# A two-helix minibinder on a SKP1-like protein

The starting design, a 71-residue minibinder, laid two helices across a SKP1-like protein from Solanaceae. All structures and outcomes here were computed predictions, not laboratory measurements.

Target: MASSSKTEQKKMLILKSSEEEEFEIEESIAVQSGTIKNMVEDDFTLIPLPNVDTETLIKIIKYMKKHGEKTKSNEKDIEEFDKEFVKKSFTELKELVLAANYLHITSLIDLLCQAFADRIKNKSVKAIREIFGIPNDFTPEEEAEVYEEHKWAHEEGKEQIDHSAD

Starting binder: QSSSSSSEKRRKELRSKMYKVERKILALSAGFLEAVKKGKDAQKLMPELIEDIDVLIKEYKELYEEYKAAQ

In silico complex, binder last:
């Protein structure tokens, strides 16, 4: 199995963020992205990513490099990396999901979406407000009034979100 | 400037709008959780749902700023 991989020098690509920052990466690592893989197959070596800002691209490159190291012997190390990787703000997770989707990095999409789901699953409405940063400083009387005005709208509620709020 | 009746009417309108946006956020969040449960069959929907939730969060925050200003 060494015969095909040993005969070639490592081919490098340049990824360019929306802010025009350039990052060098091994092709073998970057093709975890279906989008980048398609461009490599079309002989591109400079790959502009106009929808991915520098902060997000740095995180994605770290993810791809770590997962490019994956072997039978380091699965636990990869699992620990992923666990720490998803400890990010909602805004950061959202930007990562959108970038991972644009780049077609399926394993990263799966990881991020599960992390988002874990964060909101079985949470009260009050907890959801904190997670999303959508404050509601209505008085109890004001909240009761708006609830009663829209009572019919509650019948499409989802079983996985706790609507008791309080 | 009328601070009692006009402001209260405006605040009440804003509370209703904020409530409606919040309800949509909760509905999409439940839909997202359902999509995650379905796995690969719903994978392409999950990024769209997160984006839609984020748009609604931004709408809520704009309404909240108006609500604070109406006091």
């Amino acid at each position: 199995m060494a015969s095909s991989s040993k005969t070639e020098q490592k081919k490098m690509l340049i990824l360019k963020s929306s802010e025009e920052e350039e990052f060098e990466i091994e092709e073998s690592i970057a093709v975890q992205s279906g989008t980048i893989k398609n461009m490599v197959e079309d002989d591109f070596t400079l790959i502009p990513l106009p929808n991915v800002d520098t902060e997000t691209l740095i995180k994605i490159i770290k993810y791809m490099k770590k997962h490019g190291e994956k072997t039978k012997s380091n699965e636990k190390d990869i699992e620990e990396f992923d666990k720490e990787f998803v400890k990010k703000s909602f805004t950061e997770l959202k930007e990562l999901v959108l970038a991972a989707n644009y780049l077609h990095i399926t394993s990263l999409i799966d990881l991020l979406c599960q992390a988002f789901a874990d964060r909101i699953k079985n949470k009260s409405v009050k907890a959801i407000r904190e997670i999303f940063g959508i404050p509601n400083d209505f008085t109890p009387e004001e909240e009761a009034e708006v609830y009663e005005e829209h009572k019919w709208a509650h019948e499409e509620g989802k079983e996985q979100i706790d609507h008791s709020a309080d | 400037q009328s601070s009692s009746s006009s402001s209260e009417k405006r605040r009440k309108e804003l509370r209703s709008k904020m409530y409606k946006v919040e309800r949509k956020i909760l509905a999409l969040s439940a839909g997202f959780l359902e999509a995650v449960k379905k796995g690969k069959d719903a994978q392409k929907l999950m990024p769209e749902l997160i984006e839609d939730i984020d748009v609604l969060i931004k709408e809520y925050k704009e309404l909240y700023e108006e609500y604070k200003a109406a006091q």

Both helices covered a hydrophobic surface around the target's Phe116 and Phe132. Helix 1 also reached the target's Arg129 and an acidic stretch from Glu142 to Glu149, while helix 2 met its Lys94 and the loop around Pro135. Below, residues numbered 90 or higher are the target's and the rest the binder's. Each candidate was built on and compared with the reference, the best design so far.

## The histidine edge and central surface

The first candidate was R23L+A42P+E65A. Arg23 had rested on His154, while Ala42 and Glu65 had no steady partners. With these swaps, predicted affinity fell sharply. Leu23 moved to His150 and Pro42 met Cys113, but Leu26, Phe32 and Leu33 lost packing. Removing the arginine or straining helix 2 with proline could have been responsible.

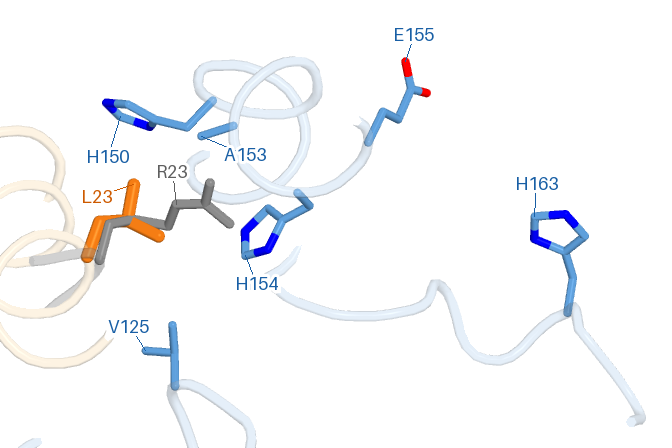
R23L near His150 and His154, with the old side chain gray, the new one orange and target residues blue. In every panel, a dashed line is a polar contact in that particular model; the text counts only contacts that most of the models share.

In S16D+F32W+D54Y, Ser16 had hydrogen-bonded to His150, Phe32 had covered Cys113, Phe116 and Ala117, and Asp54 had formed a salt bridge with Lys94. For this binder, the set greatly hindered modelled binding. Trp32 added Ile120 and Tyr54 reached Phe90, but the bridge was gone and Asp16 sat near the like-charged Glu149. Poorer electrostatics may have outweighed the new packing.

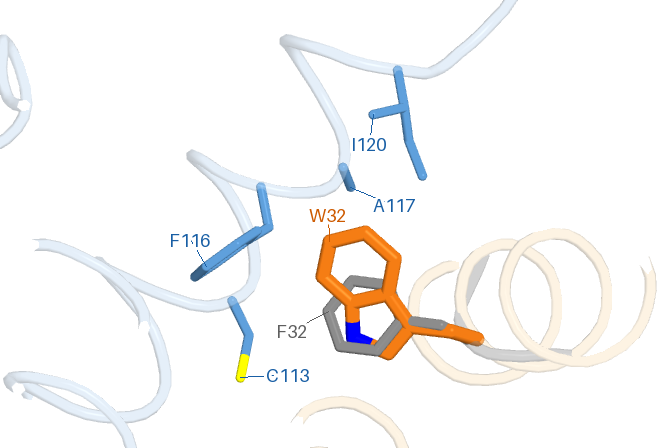
F32W among the target's Cys113, Phe116, Ala117 and Ile120.

R23L+I57V changed the arginine on His154 and an isoleucine touching Phe90, Phe132 and Ile134. The pair was predicted to weaken binding greatly. Leu23 lay against His150 and Ala153, and the shorter Val57 lost Phe90. Both Leu23 candidates fared badly, suggesting that this edge preferred arginine, though the swap was never isolated.

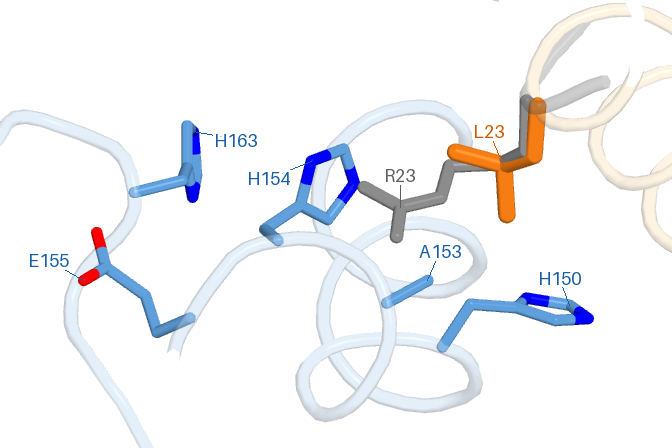
R23L beside the target's His150, Ala153 and His154.

Next came K12R+A30H. Lys12 had bridged Glu145 and Glu149, and Ala30 had no regular contact. This candidate was expected to come out about level with the reference, which was retained. Arg12 held only Glu145 and His30 found no partner, so keeping the positive charge was perhaps sufficient.

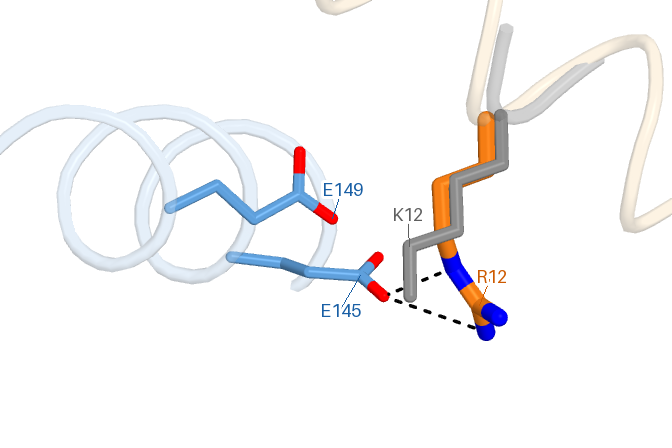
K12R facing the target's Glu145 and Glu149.

I25T+D54H replaced the isoleucine on Phe132 and the aspartate paired with Lys94. As a result, computed affinity dropped steeply. The binder could not be placed reliably, leaving no contacts to interpret, but losing hydrophobic bulk and a salt bridge together was a plausible cause.

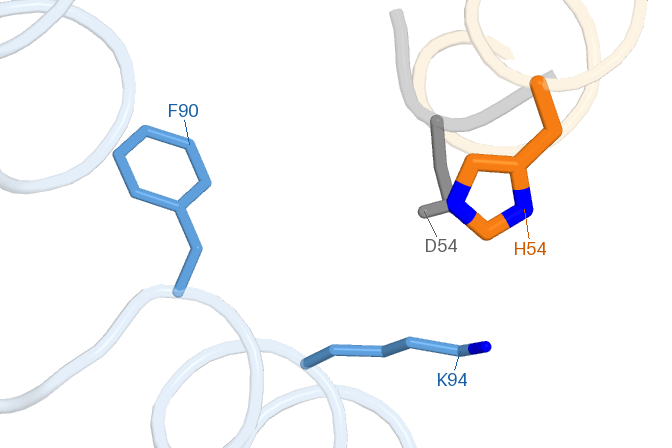
D54H with the target's Phe90 and Lys94.

Before E22M+F32M+V36N, Glu22 had paired with Arg129, Phe32 had spanned Cys113, Phe116 and Ala117, and Val36 had touched Ala117. The combination severely hindered predicted binding. Met22 lay on Arg129 and Ile134, Met32 kept only Phe116, and Asn36 added a hydrogen bond to Gln114. That bond probably could not repay the lost charge pair and aromatic ring.

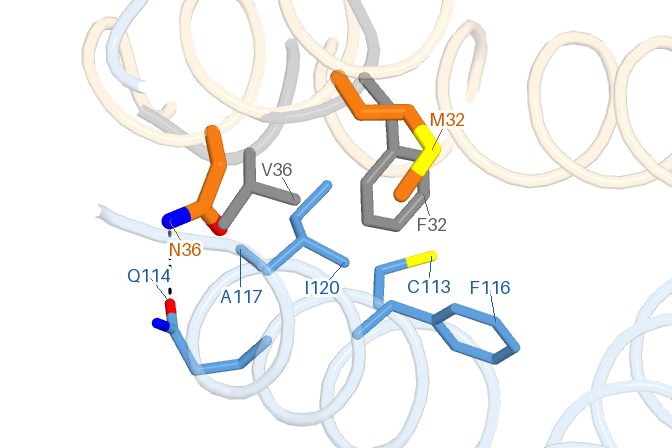
F32M+V36N along the target's Cys113, Gln114, Phe116 and Ala117.

S29E+A30T altered a serine that grazed Ile120 and Phe132, and its unengaged neighbour. The swaps weakened modelled binding considerably. Glu29 met Ile120, Thr30 stayed free, and the binder shifted, loosening contacts at Leu26, Phe32 and Leu33. A carboxylate was probably costly to bury on so hydrophobic a surface.

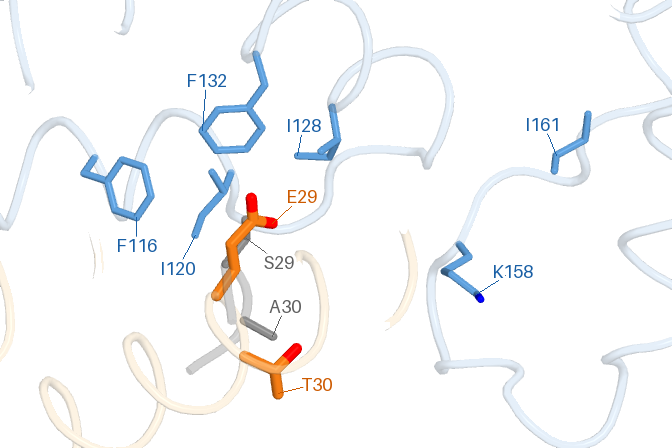
S29E+A30T near the target's Phe116, Ile120 and Phe132.

## The target helices bearing Lys94 and Cys113

In V36Y+I50V+E51R, Val36 had touched Ala117, Ile50 had met Lys94, Val97 and Phe116, and Glu51 had leaned on Leu98. This candidate was predicted to finish ahead, and it became the reference. Tyr36 spread over Cys113, Gln114 and Ala117, Val50 sat among Phe90, Lys94, Val97 and Leu98, and Arg51 kept Leu98. Broader coverage of both target helices likely helped, though no single swap could be credited.

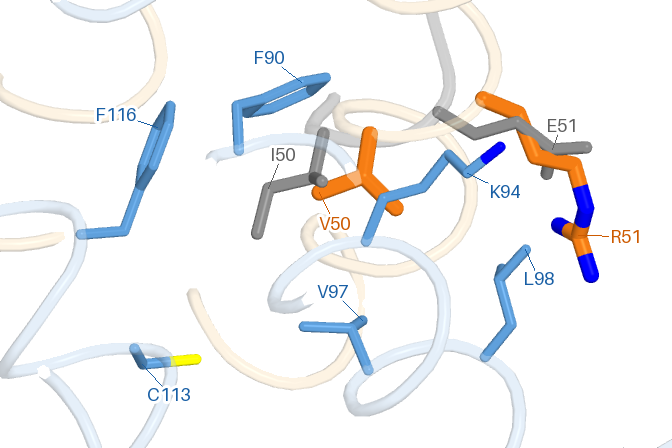
I50V+E51R against the target's Phe90, Lys94, Val97 and Leu98.

Q43N+D54E changed side-chain lengths. Gln43 had touched Ile109 and Cys113 and hydrogen-bonded to Asp110, while Asp54 had bridged Lys94. Predicted affinity decreased as a result. Both polar interactions survived, but Asn43 no longer reached Cys113. That gap, or the greater flexibility of Glu54, may have accounted for the decline.

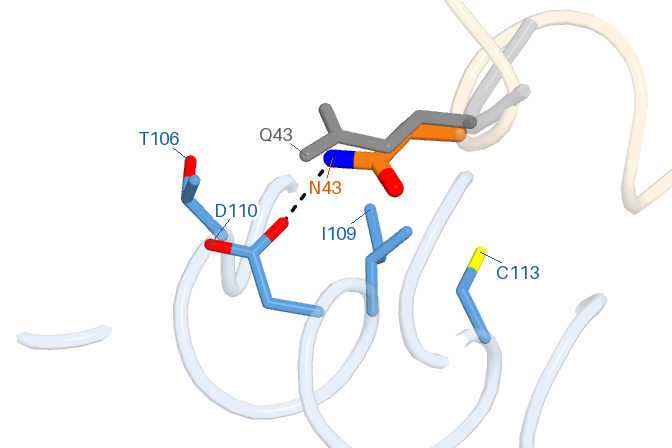
Q43N beside the target's Ile109, Asp110 and Cys113.

V50K+Y60V replaced the valine among Phe90, Lys94, Val97 and Leu98, and a tyrosine that covered Ile134 and Pro135 and hydrogen-bonded to the latter's backbone. For this binder, the pair badly hindered computed binding. Lys50 kept only Leu98, Val60 kept only Ile134, and the binder moved. Introducing charge at one anchor while shrinking another probably unseated it.

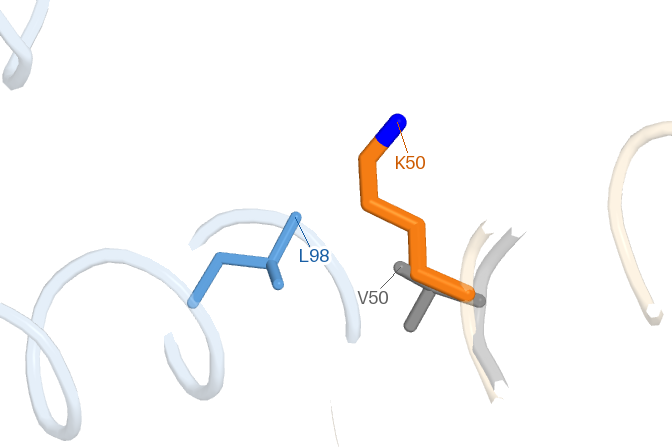
V50K by the target's Leu98, with the old binder laid onto the new pose.

## Along the binder's helix 1

In Y19K+L33V+Q43N, Tyr19 had lain on Val146 and His150, Leu33 on Ala117, Ile120 and Lys121, and Gln43 against Ile109, Asp110 and Cys113. The swaps weakened predicted binding. Lys19 bridged Glu143 but approached the positive Arg129, while Val33 lost Ala117 and Asn43 lost Cys113. Repulsion and thinner packing apparently outweighed the new bridge.

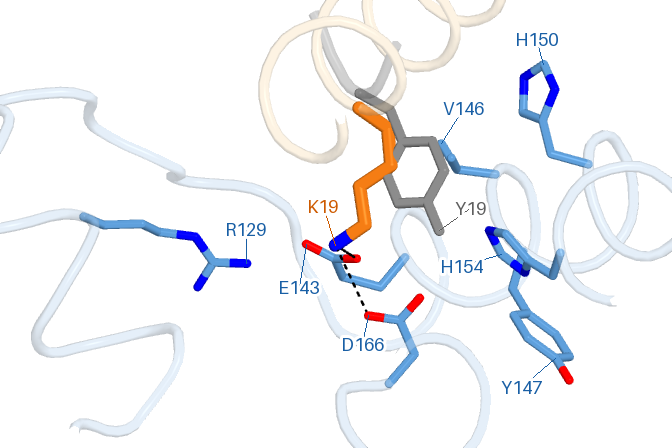
Y19K among the target's Arg129, Glu143, Val146 and His150.

E22L+L26T exchanged the glutamate paired with Arg129 and the leucine on Val125 and Ile128. The candidate was expected to trail the reference. Leu22 touched Arg129 and Ile134 without a salt bridge, and Thr26 traded its hydrophobic partners for Lys123. Either loss could have mattered.

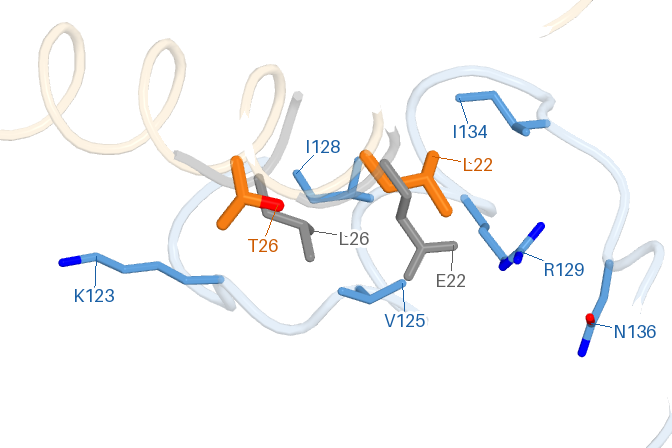
E22L+L26T near the target's Lys123, Val125, Ile128 and Arg129.

Before E22D+R23Y+L33P, Glu22 had bridged Arg129, Arg23 had hydrogen-bonded to His154, and Leu33 had covered Ala117, Ile120 and Lys121. With these swaps, modelled affinity fell a long way. Asp22 kept the bridge, but Tyr23 had no lasting contact and Pro33 lost Ala117. Proline may also have distorted the helix, since Phe32 and Tyr36 both left Cys113.

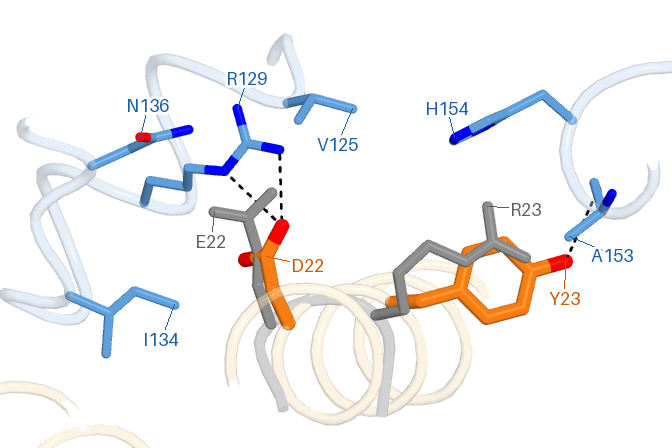
E22D+R23Y with the target's Arg129 and His154.

I25M+S29N+Y36R changed the isoleucine on Phe132, the serine skimming Phe116, Ile120 and Phe132, and the tyrosine over Cys113, Gln114 and Ala117. Together they hindered predicted binding. Met25 kept Phe132, Asn29 met Ala117 and Ile120, and Arg36 bonded to Asp110 and Gln114. However, the binder shifted and Lys12 lost Glu145, so the new polar contacts possibly came at the expense of overall fit.

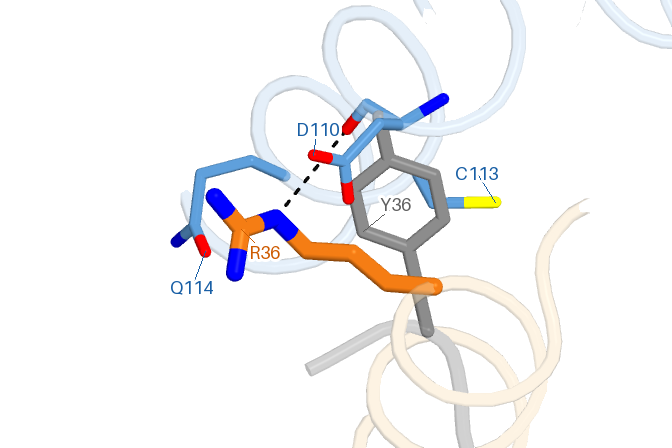
Y36R near the target's Asp110, Cys113 and Gln114, with the old binder laid onto the new pose.

## Around the target's Phe116, Phe132 and Phe138

S29N+M46L involved the same lightly engaged serine and a methionine on Val97, Cys113 and Phe116. The pair strengthened predicted binding and was carried forward in the new reference. Asn29 settled against Ile120 and Phe132, and Leu46 added Leu112 to the methionine's partners. Pro47 also regained Val97, and Ile53 met Phe116. A snugger centre seemed the likely reason, with neither swap tested alone.

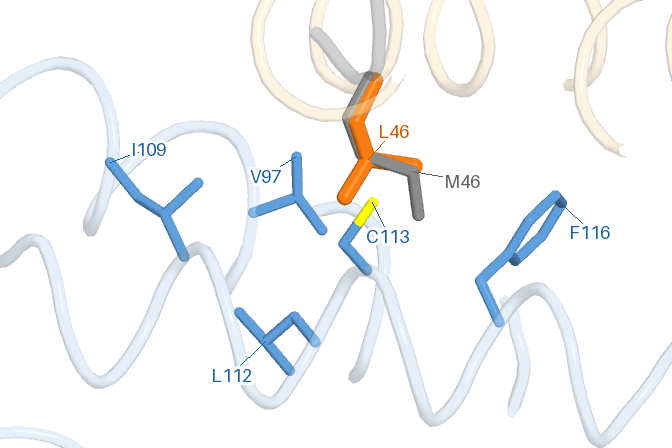
M46L among the target's Val97, Leu112, Cys113 and Phe116.

In L49F+V55A+Y67W, Leu49 had touched Phe116, Tyr67 had touched Phe138, and Val55 had no steady partner. This candidate was expected to fall behind the reference. Phe49 kept Phe116 and Trp67 added Asp137, but Lys12 lost Glu145 and Val50 lost Phe90. The bulkier side chains may have disturbed the fit elsewhere.

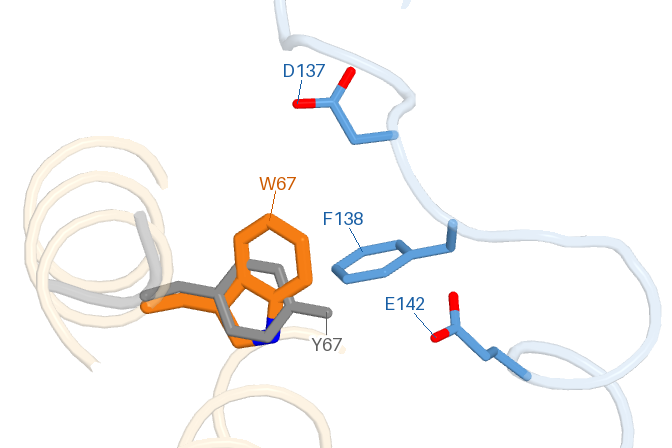
Y67W beside the target's Asp137, Phe138 and Glu142.

K12Y+I53R+Y60V replaced the lysine bridging Glu145 and Glu149, the isoleucine among Phe90, Phe116 and Phe132, and the tyrosine on Ile134 and Pro135. Computed affinity consequently dropped sharply. No dependable pose emerged, so contacts offered no explanation. Burying arginine among phenylalanines was one suspect, though the other swaps also removed interacting groups.

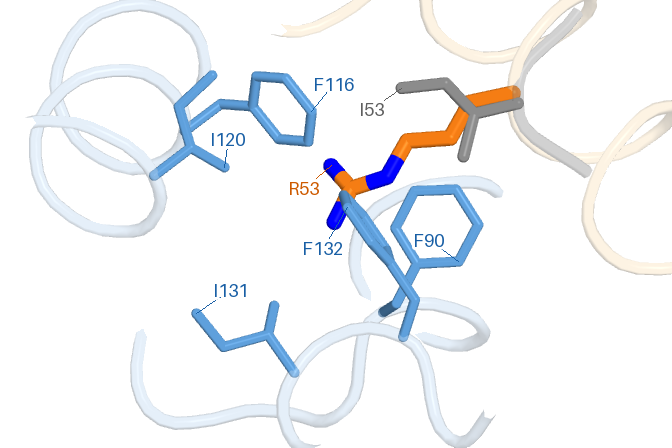
I53R amid the target's Phe90, Phe116 and Phe132, with the variant laid onto the earlier design's pose.

I25M+A42P changed the isoleucine on Phe132 and an alanine that brushed Cys113. For this binder, the pair hindered modelled binding. Met25 added Ile134 and Pro42 pressed on Cys113, but Gln43, Val50 and Ile53 lost packing. Proline may have perturbed helix 2, or flexible methionine may have suited the site less than isoleucine.

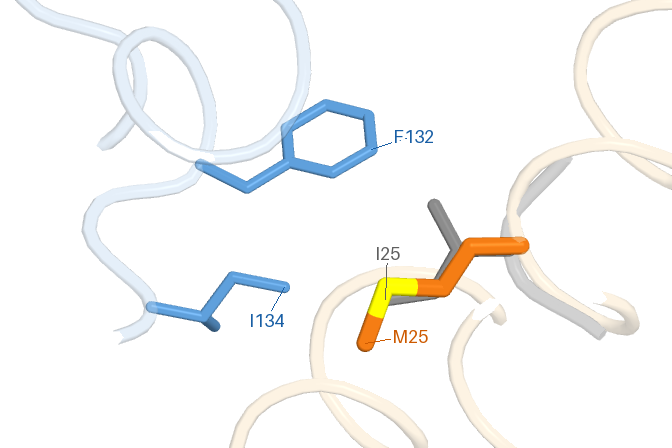
I25M against the target's Phe132 and Ile134.

## The whole interface

The best design overall carried S29N+V36Y+M46L+I50V+E51R. It was predicted to bind better than the start, with a confidently modelled interface.

Final binder: QSSSSSSEKRRKELRSKMYKVERKILALNAGFLEAYKKGKDAQKLLPELVRDIDVLIKEYKELYEEYKAAQ

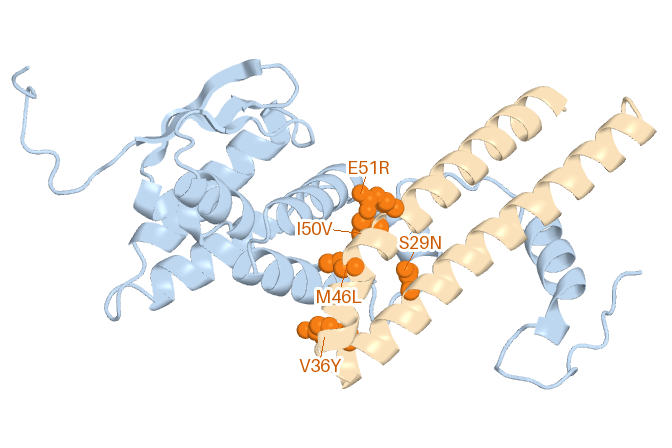
The final complex, with the target pale blue, the binder pale orange and side chains that differ from the start as orange spheres.

Because swaps always came in groups, preferences at single positions remained inferences. The predictions favored a closely fitted hydrophobic centre, with the binder's Ile25, Phe32, Leu46, Leu49, Val50, Ile53 and Ile57 covering the target's Phe90, Val97, Phe116 and Phe132. Beside it they favored leucines at 26 and 33, a neutral asparagine at 29, glutamine's reach at 43, and tyrosines at 19, 36 and 60.

At the rim they favored complementary charge: positive side chains at binder positions 12 and 15 for the target's acidic stretch, and negative ones at 22 and 54 for its Arg129 and Lys94, with Arg23 retained. They argued against charge at 29, 50 or 53, proline within the helices, shortening the anchors at 26, 33, 57 and 60, and giving up a salt bridge for extra packing.